Student: The target is ribosome hibernation promoting factor from unclassified Candidatus Aminicenantes: MEVKFTSRGADLPAKAKDYCQRRIKTLEKKLKSLMEINVVYNSEKYRHRVELKVRWKGGLVTVEAENEDLLTSFGEAFDQLEKRLRKEKEKQREKKRRASKGKERPVSETQEFPPAPKRVIPSHDFSLKPMDLEEAIFQMESKRRDVFLFFNQTNGRWNVVYRRRDGHFGLINPE

The starting binder is an antibody Fv: VH: EVQLVESGGGLVQPGKSLKLSCEASGFDFEDYSMHWVRQAPGRGLESVAYIGQDPSDTKYADAVKGRFTVSRDNAKNLLFLQMNILKSEDTAMYYCARAGDGLDYWGQGTMVTVSS VL: DIQMTQSPSSLPASLGDRVTINCQASQDIGKFLNWYQQKPGKAPKLLIYYASKLADGVPSRFSGSGSGRDSSFTISSLESEDIGSYYCQQDFTSLVTFGPGTKLEIK

Where do they meet?

Tutor: Every structure and binding outcome here is computed, not measured. Binder residues carry HC or LC for heavy or light chain, and unprefixed residues are the target's. Numbering runs sequentially along each chain, without an antibody scheme.

The site is mostly helical. The heavy chain faces D18, Q21 and the basic R22, K25 and K29. The light chain covers P13, A14, L70, L71 and the acidic D69. Both chains touch K15.

Student: Does HC Y32→Q + HC S33→A + HC Q53→T + HC D101→E cost us any binding?

Tutor: Yes, predicted binding drops, so the start remains the working design. HC Y32 rests against R22, HC S33 hydrogen-bonds to D18, and HC Q53 lies against Q21, while their smaller replacements hardly reach those partners. HC position 101 only grazes K15 either way. The lost contacts probably matter, but no single replacement can be blamed.

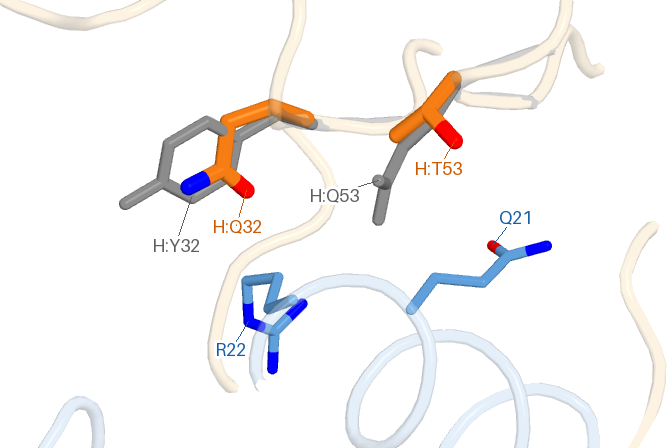
HC Q53→T and HC Y32→Q beside Q21 and R22, with old side chains gray, new ones orange and target residues blue. These views use one predicted model apiece and draw its polar contacts as dashes; the discussion ignores those that don't recur across predictions.

Student: Would it bind better or worse after LC G30→L + LC L95→P?

Tutor: Better, by prediction, and this becomes the working design. LC L30 brushes H48 and L70, where glycine has no lasting contact, and neither residue at LC position 95 engages the target. Elsewhere, HC D101 and LC D91 gain backbone hydrogen bonds with K15. The loops may settle more favorably, though the local contacts explain little.

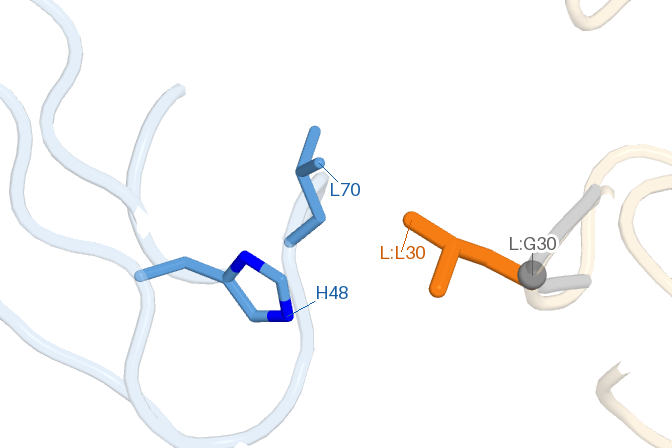
LC G30→L near target H48 and L70.

Student: True or false: the HC D31→I candidate binds less tightly than the working design.

Tutor: False; it is predicted to bind more tightly, and the replacement stays. Isoleucine keeps the contact with K25 but gives up aspartate's salt bridge to K29. Neighboring HC E30 now pairs with K29, and HC Q53 gains a hydrogen bond to the Q21 backbone. Lysine has a long hydrocarbon stem, so a nonpolar partner plausibly suits K25 while nearby acids attend to K29.

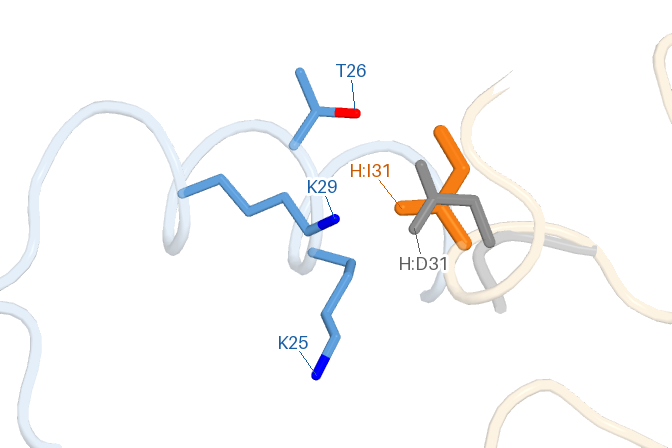
HC D31→I near target K25, T26 and K29.

Student: Is there a binding cost to HC Q53→L + HC P55→G + HC A99→W + LC S52→K?

Tutor: No, modeled binding improves, and all four carry forward. HC W99 keeps alanine's backbone hydrogen bond to R22 and spreads its rings against A14, K15 and D18. HC L53 loses glutamine's hydrogen bond but lies along both Q21 and K25. The other two positions make no lasting target contact before or after. The added packing is the likely benefit, although this candidate isolates no replacement.

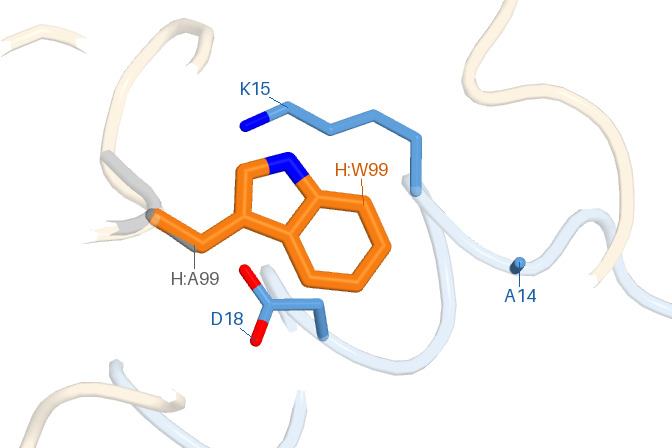
HC A99→W near target A14, K15 and D18.

Student: Better or worse after HC I31→Y + LC Y50→D?

Tutor: Worse, the prediction suggests, so neither is kept. LC Y50 lies against D69 and L71, hydrogen-bonding to D69 and the L71 backbone. Aspartate trades all that for a salt bridge with K15. HC Y31 stays on K25, reaches T26, and swaps packing against R22 for a backbone hydrogen bond. The pose shifts, and the links from HC D28 to K29 and HC G100 to K15 break. The new charge pair apparently cannot repay those losses.

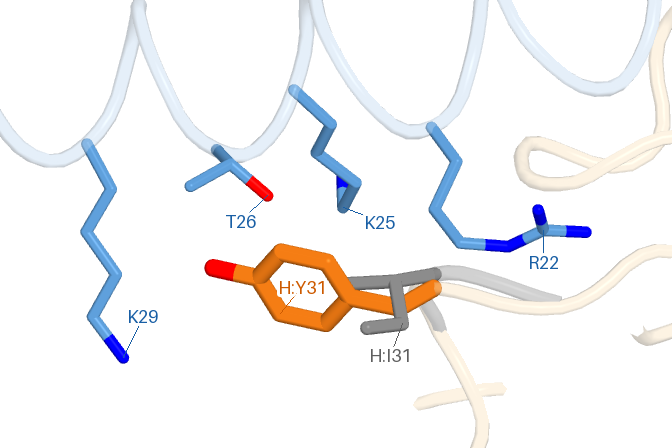
HC I31→Y near target R22, K25, T26 and K29.

Student: True or false: LC F32→Y + LC S94→R weakens binding.

Tutor: True, predicted binding is far weaker, and the working design stands. LC F32 nestles among P13, K15, L70 and L71, whereas tyrosine loses L70. Its hydroxyl may fit this largely nonpolar patch poorly. LC R94 sits closer against A14 than serine and forms a salt bridge with D18, but LC K31 loses its bridge to D69 and LC Y50 its bond to L71. Either replacement could be responsible.

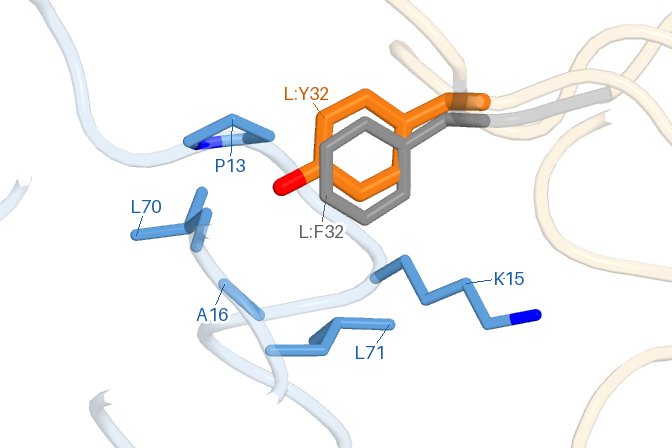
LC F32→Y near target P13, K15, A16, L70 and L71.

Student: Does LC D91→W cost us anything?

Tutor: Yes, a great deal of predicted binding, so aspartate stays. LC D91 rests against K15, and their backbones share a hydrogen bond. Tryptophan touches K15 and L71 but loses that bond, and the pose moves. Although HC H35 gains a hydrogen bond to K15, HC G100 loses its own, and HC W99 leaves A14 and D18. The large ring probably crowds this spot.

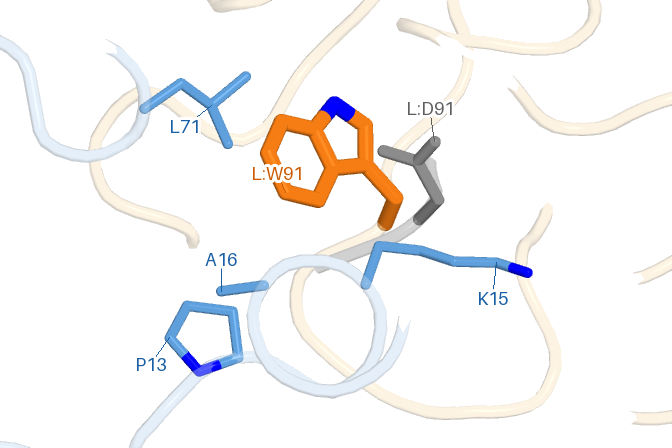
LC D91→W near target P13, K15, A16 and L71.

Student: Would binding be better or worse with HC I31→L + LC F92→W?

Tutor: Neither; it is expected to be similar, and the working design is unchanged. LC W92 reproduces phenylalanine's contact with P13 and its backbone bond with A14. HC L31 still lies against K25 and meets R22 through a backbone hydrogen bond instead of packing. HC G100 loses its bond to R22 and HC D101 its bond to K15, yet these like-for-like swaps seem tolerated together.

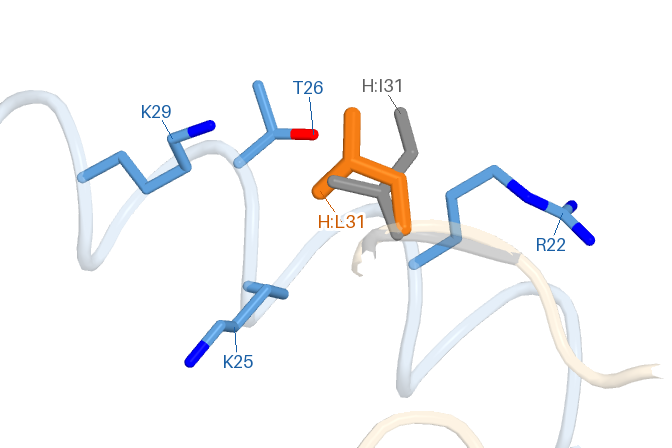
HC I31→L near target R22, K25, T26 and K29.

Student: True or false: the LC S94→W candidate binds less tightly.

Tutor: False; computed binding is roughly equal, and serine stays. Both side chains merely skim A14, so the extra bulk seems to find nothing to grip.

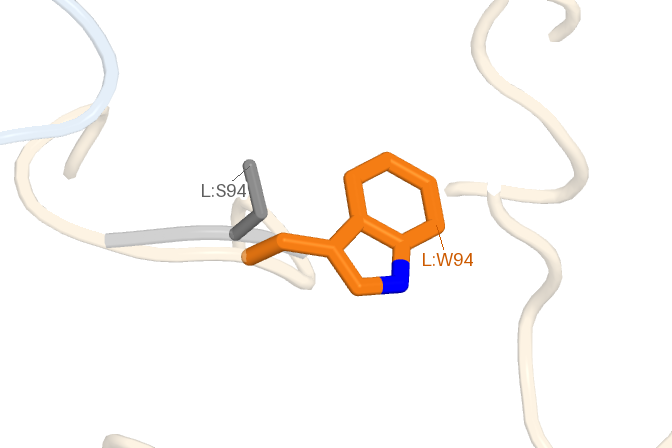
LC S94→W, with no target residue close enough to draw.

Student: Do we give up any binding with LC Y50→K + LC D91→S?

Tutor: Yes, the predicted loss is large, and the pair is dropped. LC K50 forms a salt bridge with D69 and touches L71, but lacks tyrosine's bond to the L71 backbone. LC S91 keeps the backbone bond with K15 while losing the packing. LC K31 also loses its bridge to D69, perhaps because the lysines compete, and backbone bonds from HC G100 to R22 and HC D101 to K15 disappear.

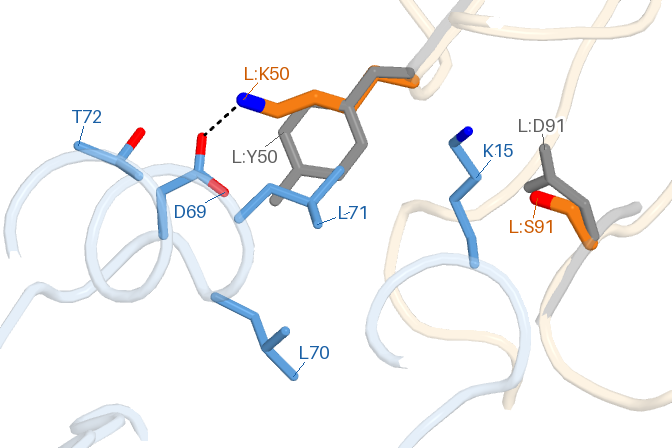
LC Y50→K and LC D91→S near target K15, D69, L70, L71 and T72.

Student: Better or worse after HC Y50→F + HC L53→A + HC G100→P + HC D101→F?

Tutor: Far worse by prediction, so none is adopted. The model cannot place this candidate reliably, leaving its contacts unknown. In the working design, HC Y50 grazes Q21, HC L53 covers Q21 and K25, and HC G100 and HC D101 make backbone hydrogen bonds to K15. Proline restricts the backbone and lacks an amide hydrogen, so it could upset that loop, but this is conjecture.

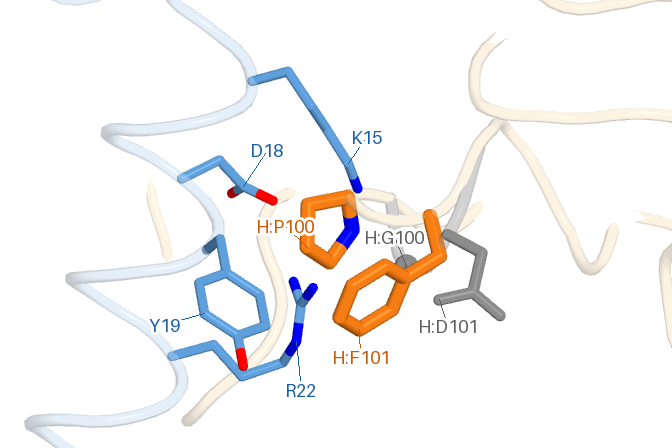
HC G100→P and HC D101→F laid onto the working design's pose, near target K15, D18, Y19 and R22.

Student: True or false: HC D28→E + HC Y32→R + HC L53→G + LC L30→G loosens binding.

Tutor: True, modeled binding is much looser, and the candidate is set aside. HC R32 touches R22 as tyrosine does, but brings positive charges together, which probably repel. The glycines give up HC L53's contacts with Q21 and K25 and LC L30's faint touch on L70. HC E28 preserves the salt bridge to K29 and LC D91 gains one with K15, apparently too little to compensate.

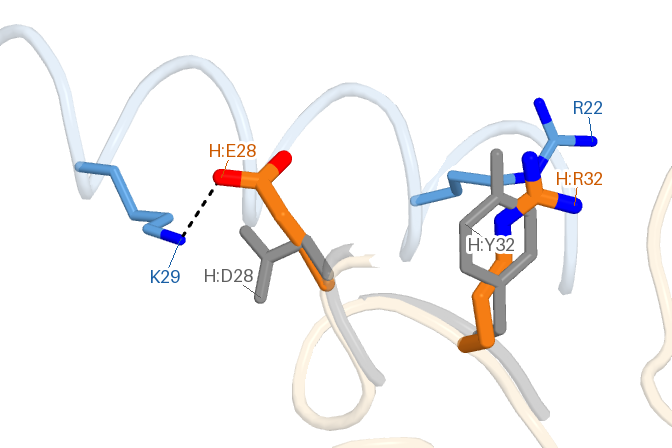
HC Y32→R and HC D28→E near target R22 and K29.

Student: Does HC I31→D + HC L53→Q + HC W99→A + LC S94→R cost us binding?

Tutor: Yes, predicted binding falls sharply, so nothing carries forward. The heavy-chain positions return to their starting residues, losing packing against A14, K15, D18, R22 and K25. In exchange, HC D31 forms a salt bridge with K29 and LC R94 with D18. This suggests that close nonpolar contact is worth more here than extra charge pairs, which must compete with water.

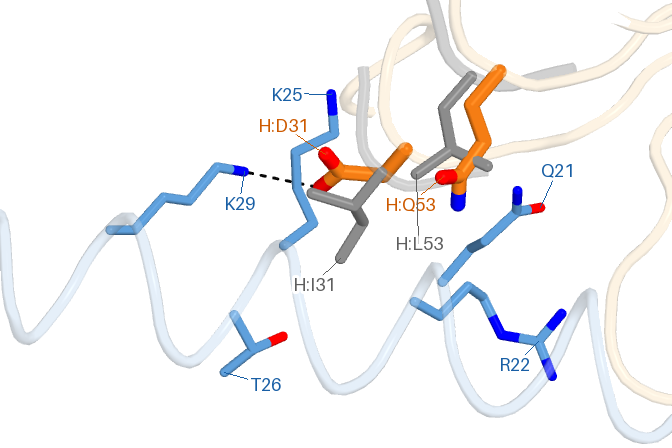
HC I31→D and HC L53→Q near target Q21, R22, K25, T26 and K29.

Student: Would it bind better or worse after LC F32→Y + LC D91→N?

Tutor: Much worse, according to the prediction, and the working design stays. No trustworthy pose emerges, so contacts cannot explain the result. Both original residues lie against K15, and the added hydroxyl, the lost negative charge or both might disturb that region.

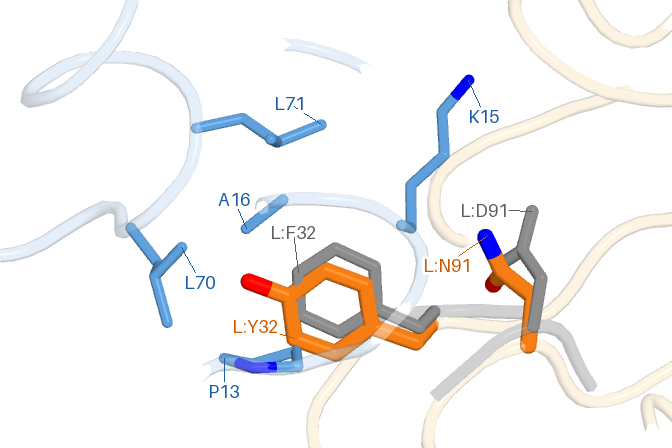
LC F32→Y and LC D91→N laid onto the working design's pose, near target P13, K15, A16, L70 and L71.

Student: Which design comes out best overall?

Tutor: The one with HC D31→I + HC Q53→L + HC P55→G + HC A99→W + LC G30→L + LC S52→K + LC L95→P. Its interface is confidently modeled, and it is predicted to bind far better than the start.

Its sequence is: VH: EVQLVESGGGLVQPGKSLKLSCEASGFDFEIYSMHWVRQAPGRGLESVAYIGLDGSDTKYADAVKGRFTVSRDNAKNLLFLQMNILKSEDTAMYYCARWGDGLDYWGQGTMVTVSS VL: DIQMTQSPSSLPASLGDRVTINCQASQDILKFLNWYQQKPGKAPKLLIYYAKKLADGVPSRFSGSGSGRDSSFTISSLESEDIGSYYCQQDFTSPVTFGPGTKLEIK

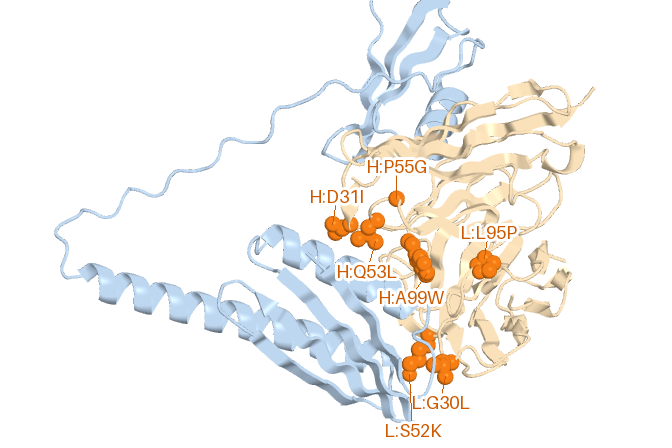
The whole final complex, with the target pale blue, the binder pale orange and side chains that differ from the start as orange spheres.

Student: What does this target want from a binder?

Tutor: The predictions favor nonpolar side chains along the helix: isoleucine or probably leucine at HC position 31, with HC L53 and HC W99, though only HC I31 shows its benefit alone. Around them, acidic HC D28 and HC E30 meet K29, aromatic HC Y32 covers R22, and the small, polar HC S33 bonds to D18.

They also favor keeping HC G100, HC D101 and LC D91, with their backbone bonds to K15. On the other flank, they favor LC F32 in the nonpolar patch, LC Y50 and LC K31 at D69, and an aromatic ring at LC position 92 against P13.

They argue against tryptophan at LC position 91. Less certainly, since these come in combinations, they disfavor tyrosine at LC position 32, a charge at LC position 50, proline at HC position 100 and arginine facing R22. Avoid trading existing packing and backbone bonds for a new salt bridge.